Student: The target is a universal stress protein: MTILVGYSPSPEGKAAVEFGIEQARAFDDVLVVLNAGIGETPDERGVATSKDIEELKETLQSSEVSHEILQFLRGNDPVEELLALAEATADTRMIVIGSRRRSPVGKLIMGSTAQRIILDSDVPVVSVKVDRTKK

The starting antibody Fv, heavy and light chains, is: VH: EVQLVESGGGLVQPGRSLRLSCTASGFTIGDYDMDWVRQAPGKGLEWVAEIESKMVKYHTEYAESVKGRFTISRDDSKSIVYLQMNSLRTEDTALYYCTRVPGLVVLSKDYDTKNVWGKGTTVTVSS VL: DIQMTQSPSSVSASVGDRVTITCRASQSIYQNLNWYQQKPGKAPKLLIYKASTLESGVPSRFSGSGSGTDFTLTISSLQPEDFASYFCQQAKRGSYTFGGGTKVEME

Predicted starting complex, target first:
């Protein structure tokens, strides 16, 4: 089966990948990491650079889990693309996303991206929370 | 060498049908989004239709100007993309390009991300 | 459909000039914008995707910027081979409409 990770080059995205690695190892699943190109905030670029991708490749290779890295180069809504990929991939066990625990001003939040994925997904969704101010 | 070759253009009367073919070589077309774009003589580019890769279930999209009249399809085993054009109108007169669009890229493998165009095939709709 | 308003429709310029072309989308397309170059009798060539990312082999004098609804293509120092028509295209799923084009001509 497949563990699908929605990835951005951010602390949240990295946390989601690490959790996805743990799940893929535990279930003996394939880890599919998708970079769809939107960040959590206006100031964030969601599209991974060549350097970001090389770091991701090194992380995934060292983990020894079976994996693929996918990126959308032609812009679509990343939530719709993530959900479409989960449906198109046979036997998707779960979707893993990263999200901020707190807004830039410190309030506990649930981001609109996480909400949309949870509401529209036909498979389990895991949201890995990260507090950027506390690392 | 990566190539796209369009064929099937010609002169037809309004209300008739044509089927365009785009034959691909040098790559596996199933991994790519494939689009038709047209250009009327002396005019700009107009996107016509897209059929997405196998990985995203061959989803299709159409410009409003052709919706209901044109159908895009693909036969990945033959490396061909089709555009079935029904109920042709004079405003459909154009040079029709086939283009390869890297939508979803497999970065863990060697994947050619370059956008590629054919030379086009001319469709003239005239009484 | 998302409408793309491209301006100017033409510009006269000399080699070495800085040329700026703009596109405005009728609704937000985030960074989902492509820029193409087309020379007479030739197929279009992709220059820029995702608003600001250069296609491989495209000279660094080309740059793109913008997000949301307003986008800009800049040629920092026009070269003889840059006299051509330029088109923006919104690349948000659902429609992929082109702007009307900008013809860059020798003054």
């Amino acid at each position: 089966m497949t563990i699908l990770v929605g990835y951005s080059p951010s602390p949240e995205g990295k946390a989601a990948v690490e959790f996805g690695i743990e799940q893929a190892r535990a279930f003996d699943d394939v880890l599919v990491v998708l970079n769809a190109g939107i960040g959590e905030t206006p100031d964030e670029r969601g599209v991974a650079t060549s350097k970001d991708i090389e770091e991701l490749k090194e992380t995934l290779q060292s983990s020894e889990v079976s994996h693929e890295i996918l990126q959308f180069l032609r812009g679509n809504d990343p939530v719709e693309e993530l959900l479409a990929l989960a449906e198109a991939t046979a036997d998707t066990r779960m979707i893993v996303i990263g999200s901020r625990r707190r807004s830039p001003v410190g309030k506990l939040i649930m981001g609109s991206t996480a909400q949309r994925i949870i509401l529209d997904s036909d498979v389990p969704v895991v949201s890995v929370k990260v507090d950027r101010t506390k690392k | 060498e990566v190539q796209l070759v369009e064929s099937g253009g010609g002169l037809v009367q309004p209300g008739r049908s044509l089927r365009l073919s785009c034959t691909a070589s040098g790559f596996t077309i199933g991994d790519y989004d494939m689009d038709w774009v047209r250009q009327a003589p002396g005019k700009g580019l107009e996107w016509v239709a897209e059929i997405e890769s196998k990985m995203v279930k061959y989803h299709t999209e159409y410009a409003e100007s052709v919706k209901g009249r044109f159908t895009i399809s693909r036969d990945d085993s033959k490396s061909i993309v089709y555009l079935q054009m029904n109920s042709l109108r004079t405003e459909d007169t154009a040079l029709y390009y086939c283009t390869r669009v890297p939508g979803l890229v497999v970065l863990s493998k060697d994947y050619d991300t370059k956008n590629v165009w054919g030379k086009g095939t001319t469709v003239t709709v005239s009484s | 459909d998302i409408q793309m308003t491209q301006s100017p429709s033409s510009v006269s310029a000399s080699v070495g000039d800085r040329v700026t072309i703009t596109c405005r989308a009728s609704q937000s397309i985030y960074q989902n914008l492509n820029w193409y170059q087309q020379k007479p009798g030739k197929a279009p060539k992709l220059l820029i995707y995702k608003a600001s990312t250069l296609e491989s082999g495209v000279p660094s004098r080309f740059s793109g910027s913008g997000s949301g609804t307003d986008f800009t293509l800049t040629i920092s120092s026009l070269q003889p081979e840059d006299f051509a028509s330029y088109f923006c295209q919104q690349a948000k799923r659902g429609s992929y409409t082109f702007g009307g084009g900008t013809k860059v001509e020798m003054e």

All structures and binding outcomes here are computed predictions, and none is measured in an assay.

Numbering each chain sequentially, what does light N32S do?

Tutor: Light Asn32 rests against target Gly75. The mutation is predicted to be very helpful, and this mutant becomes the best design so far. Serine hydrogen-bonds to the backbone of target Arg74, Gly75 and Asn76, and its own backbone pairs with Gly75. Heavy Asp33 also gains a salt bridge to target Arg74. A small hydroxyl side chain probably lets the two loops fit closely.

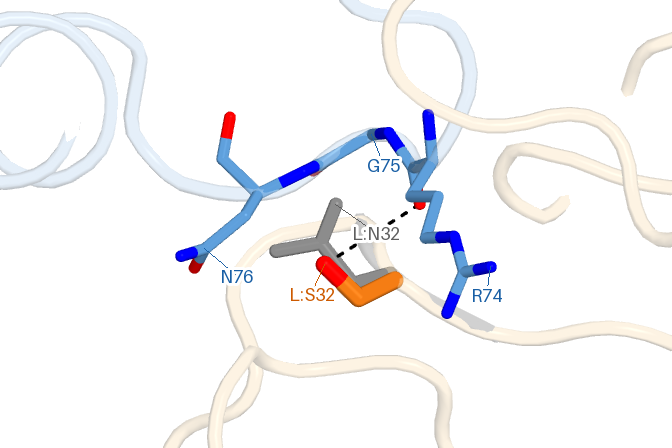
Light N32S beside target Arg74, Gly75 and Asn76, with the old side chain gray, the new one orange and target residues blue. These views use one predicted model apiece and draw its polar contacts as dashes; only those that persist from model to model count as bonds in the text.

Student: What about heavy M55V + heavy V101D + light S32N?

Tutor: Heavy Met55 lies against target Glu68 and Leu70, heavy Val101 grazes target Arg74, and light Ser32 makes those backbone bonds. This mutant is a far poorer predicted binder. It cannot be placed reliably on the target, so contacts cannot tell us how the blame divides.

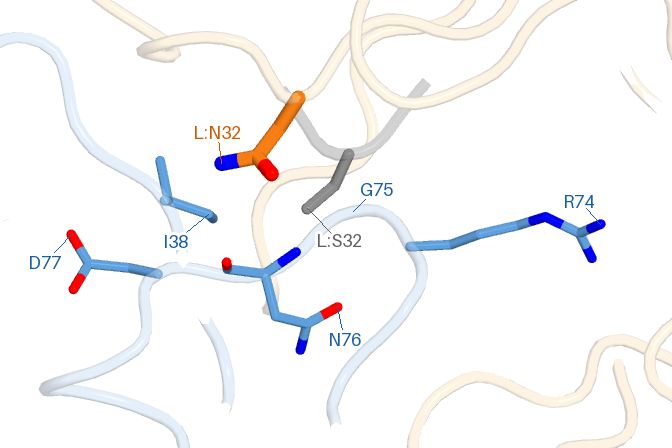
Light S32N with target Ile38 and Arg74 to Asp77.

Student: And heavy V56L?

Tutor: Heavy Val56 touches target Ala88. The swap is predicted to be harmless, but brings no gain and is not kept. Leucine meets target Phe72 instead, apparently trading one hydrophobic contact for another.

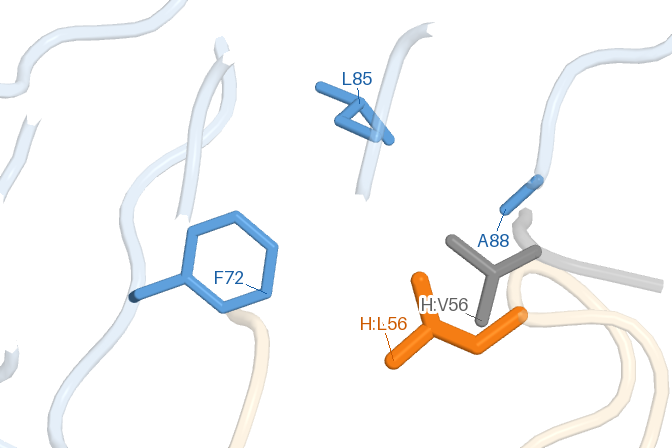
Heavy V56L with target Phe72, Leu85 and Ala88.

Student: How does light S32L fare?

Tutor: Light Ser32 bonds to the target backbone from Arg74 to Asn76. Leucine is expected to hurt, so serine stays. The new side chain only brushes target Leu73, Arg74 and Asn76. It has no hydroxyl to offer and is probably too bulky here.

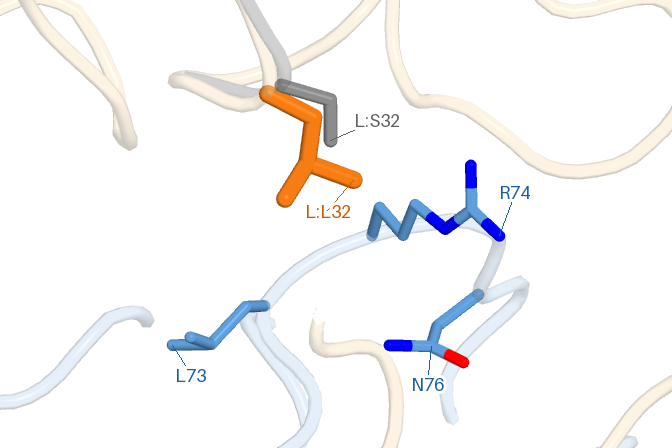
Light S32L with target Leu73, Arg74 and Asn76.

Student: What happens with heavy V105I?

Tutor: Heavy Val105 pairs its backbone with target Gln71 and leans on target Leu73. Predicted binding is about the same, and valine remains. Isoleucine keeps both contacts and adds packing against Gln71. The backbone bond, which either residue can make, may be what matters.

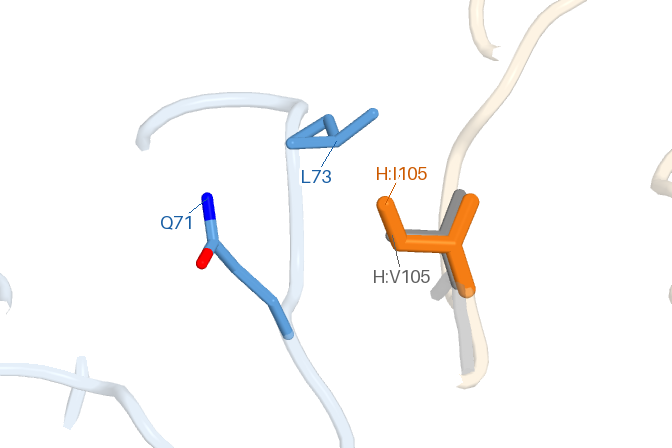
Heavy V105I with target Gln71 and Leu73.

Student: And next door, heavy V106D?

Tutor: Heavy Val106 sits against Leu70 on a target strand. The mutation is expected to help, giving a new best design so far. Aspartate retains that contact and hydrogen-bonds to the backbone of target Ile69, while heavy Ser108 loses its bonds to target Glu68 and Ile69. The new negative charge also lies close to that of Glu68, so the contacts do not clearly explain the gain.

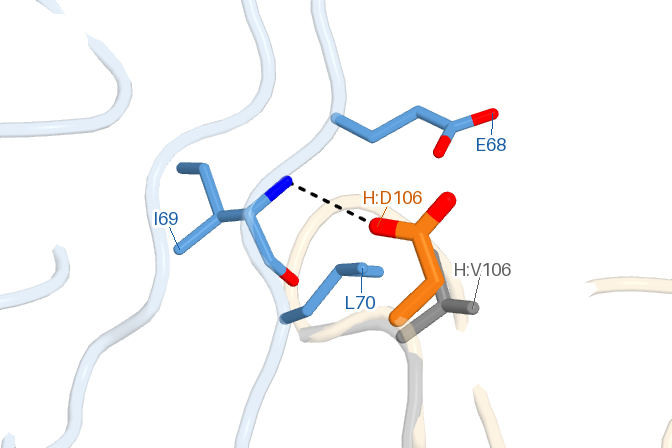
Heavy V106D with target Glu68, Ile69 and Leu70.

Student: What does heavy S108N do?

Tutor: Heavy Ser108 now only skims target Lys57 and Ile69. The change is predicted to be neutral and is left out. Asparagine also reaches target His67 and Glu68, but all its contacts are faint, probably too faint to matter.

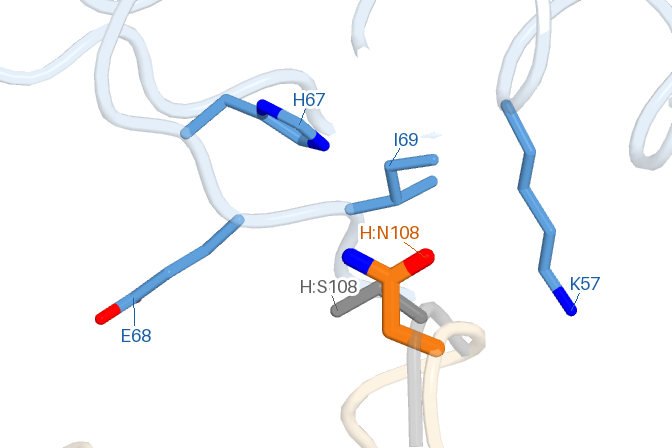
Heavy S108N with target Lys57, His67, Glu68 and Ile69.

Student: How about heavy M55L?

Tutor: Heavy Met55 rests on target Leu70. Leucine is expected neither to help nor to hurt, so methionine stays. It covers the same target residue, as one might expect of a similarly sized hydrophobic side chain.

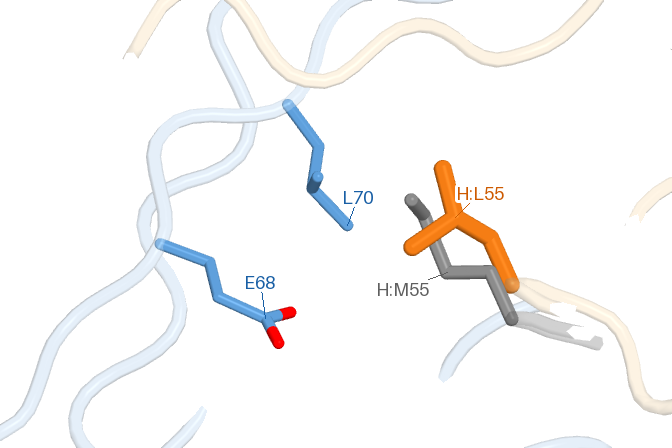
Heavy M55L with target Glu68 and Leu70.

Student: What comes of light Y30T?

Tutor: Light Tyr30 lies across target Asn76, Asp77 and Pro78. Replacing it is predicted to be very harmful, and the mutant is dropped. Threonine scarcely reaches Asp77, and light Gln31 loses its packing against target Gly75. The broad ring likely covers a surface that a short side chain cannot span.

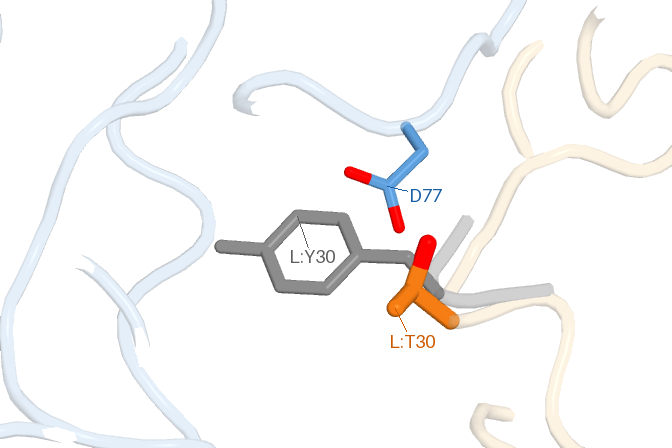
Light Y30T with target Asp77.

Student: And light S32N on its own?

Tutor: Light Ser32 still bonds to the target loop around Gly75. Restoring asparagine is expected to hurt badly, so serine is retained. The pose shifts, asparagine only grazes target Arg74 and Gly75, and heavy Asp33 loses its salt bridge to Arg74. Polarity alone seems insufficient without small size. This mutation could also account for the earlier triple mutant's result, though that does not clear the other two.

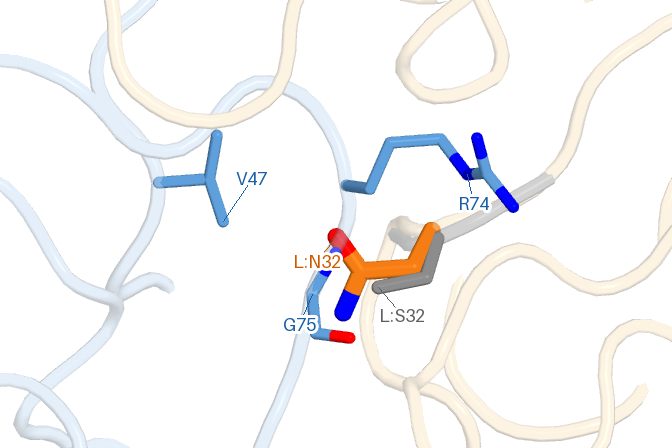
Light S32N with target Val47, Arg74 and Gly75.

Student: What about light Y30G + K92Y + R93P?

Tutor: Light Tyr30 covers target Asn76 to Pro78. Light Lys92 forms a salt bridge with target Glu80, while light Arg93 forms one with target Glu81 and touches target Ala84. The result is a much poorer predicted binder and is set aside. In a shifted pose, glycine has no stable contact, tyrosine bonds to target Arg45, and proline lies on target Gly75 to Asp77. Losing the ring at light 30 and both salt bridges plausibly contributes, but the effects cannot be separated.

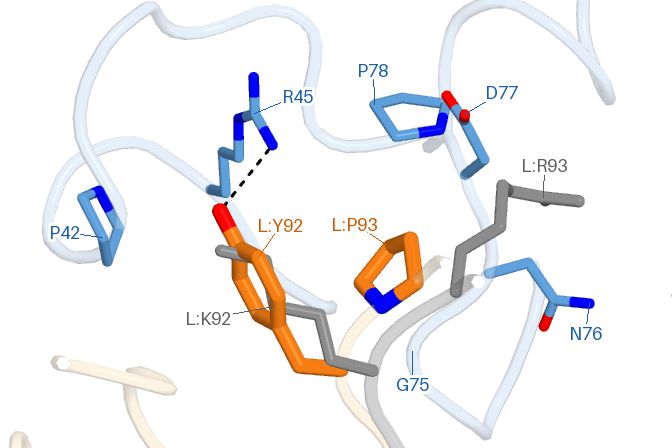
Light K92Y + R93P with target Pro42, Arg45 and Gly75 to Pro78.

Student: And heavy M55R + V56M + S108N?

Tutor: Heavy Met55 rests on target Leu70, heavy Val56 just reaches target Leu85, and heavy Ser108 skims target Lys57 and Ile69. Together the mutations are predicted to be helpful, and all three enter the best design so far. Arginine forms a salt bridge with target Glu68 and a hydrogen bond with target Thr89. Methionine settles against target Phe72, Ala84 and Ala88, and asparagine bonds to target His67.

Light Arg93 loses its bridge to target Glu81, but the new charge pairing and fuller packing may outweigh that. Heavy S108N alone is neutral, which points to the other two mutations or to the combination.

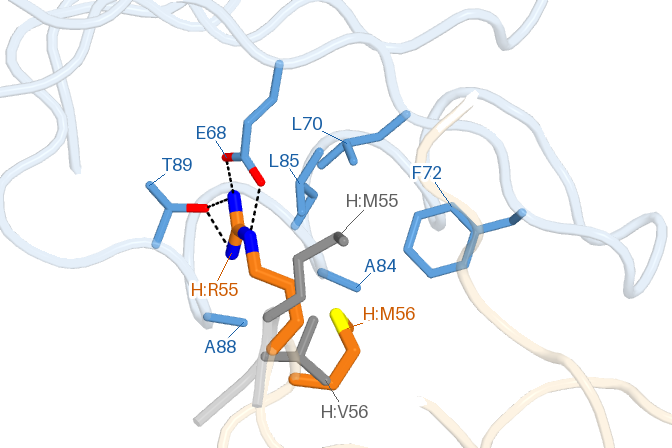
Heavy M55R + V56M with target Glu68, Phe72, Ala84, Ala88 and Thr89.

Student: What does light Y49F change?

Tutor: Light Tyr49, in the framework, makes only glancing contact with target Leu73. Removing its hydroxyl is predicted to be harmless, though the mutation is not adopted. Phenylalanine touches Leu73 just as lightly, suggesting that the hydroxyl adds little.

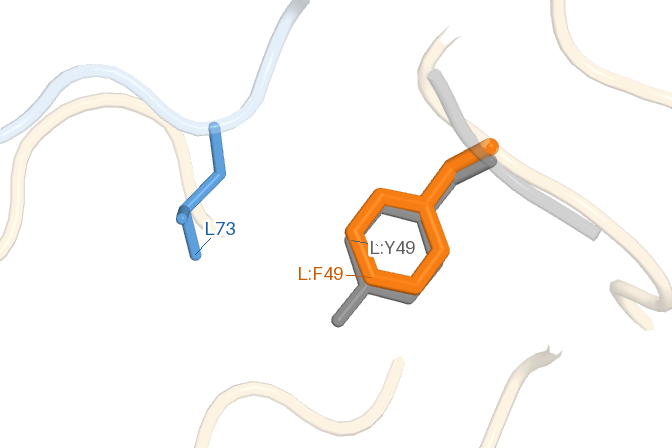
Light Y49F with target Leu73.

Student: And light Y96H?

Tutor: Light Tyr96 lies against target Arg74 and hydrogen-bonds to it. This mutant is an equally good predicted binder, near enough, so tyrosine stays. Histidine loses the packing but keeps a hydrogen bond, which may be sufficient.

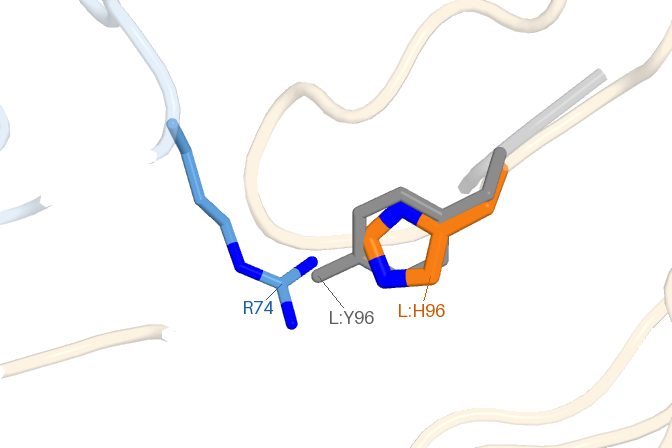
Light Y96H with target Arg74.

Student: How does heavy M56V + light S32I + light K50T turn out?

Tutor: Heavy Met56 contacts target Phe72, Ala84 and Ala88, light Ser32 bonds to target Arg74 through Asn76, and light Lys50 lies along target Leu73 to Gly75. The combination is expected to hurt greatly and is discarded. On the target, valine keeps only Ala88, isoleucine meets Ile38 and Asp77 instead, and threonine hardly reaches Arg74 and Gly75. Losing serine is a likely cause, given the single mutants at light 32, but the other mutations may add to it.

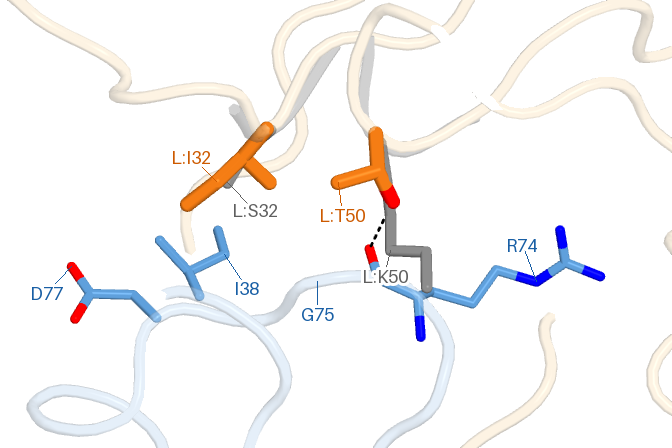
Light S32I + K50T with target Ile38, Arg74, Gly75 and Asp77.

Student: What about heavy M56F + V105I + D106I?

Tutor: Heavy Met56 occupies that same hydrophobic patch, heavy Val105 contacts target Gln71 and Leu73, and heavy Asp106 touches target Leu70 near Glu68. Predicted binding hardly moves, and the mutations are not carried forward. Phenylalanine rests on target Leu85 and Ala88, and both isoleucines preserve their predecessors' packing. Aspartate thus seems dispensable in this setting, although gains and losses could be cancelling.

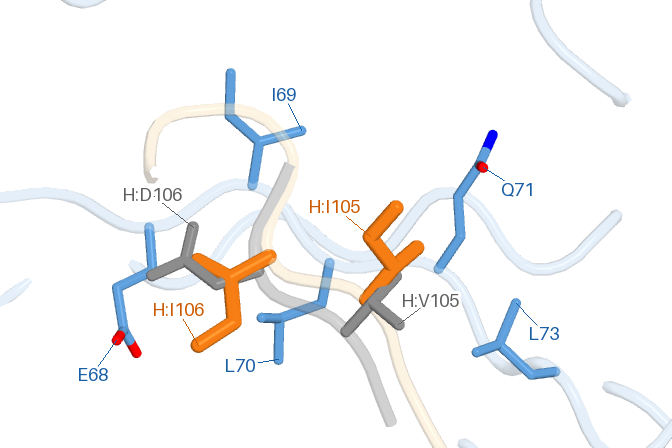
Heavy V105I + D106I with target Glu68 to Gln71 and Leu73.

Student: Which design is best overall?

Tutor: It carries light N32S and heavy M55R + V56M + D106 in place of Val106 + S108N, and is a far better predicted binder than the start: VH: EVQLVESGGGLVQPGRSLRLSCTASGFTIGDYDMDWVRQAPGKGLEWVAEIESKRMKYHTEYAESVKGRFTISRDDSKSIVYLQMNSLRTEDTALYYCTRVPGLVDLNKDYDTKNVWGKGTTVTVSS VL: DIQMTQSPSSVSASVGDRVTITCRASQSIYQSLNWYQQKPGKAPKLLIYKASTLESGVPSRFSGSGSGTDFTLTISSLQPEDFASYFCQQAKRGSYTFGGGTKVEME

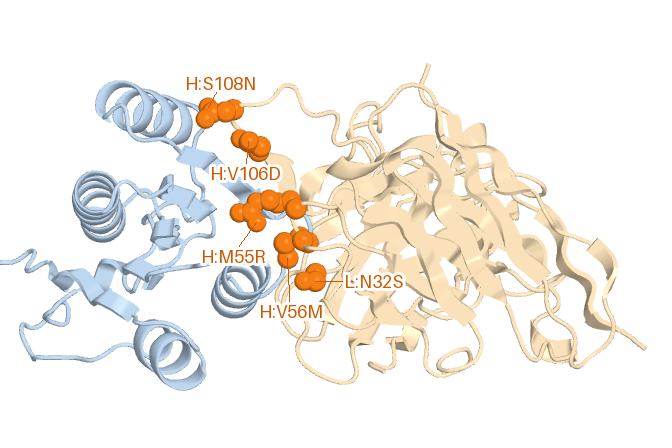
The whole final complex, with the target pale blue, the binder pale orange and side chains that differ from the start as orange spheres.

Student: So what does this target want from a binder?

Tutor: The predictions chiefly favor a close fit to the target loop from Leu73 to Asp77, with a small hydrogen-bonding serine at light 32 and a broad tyrosine ring at light 30. Acidic heavy Asp33 and Glu50 pair with target Arg74, which also takes a hydrogen bond from tyrosine or histidine at light 96.

Heavy Gly103, Val105 and Leu107 pair their backbones with target Leu73, Gln71 and Ile69, and either valine or isoleucine suits heavy 105. Aspartate is favored over valine at heavy 106, for unclear reasons. A positive heavy 55 near target Glu68, a large hydrophobic heavy 56 and asparagine at heavy 108 are favored as a set.

The predictions argue against enlarging light 32 or shrinking light 30, and they offer little reward for conservative swaps such as heavy M55L or light Y49F.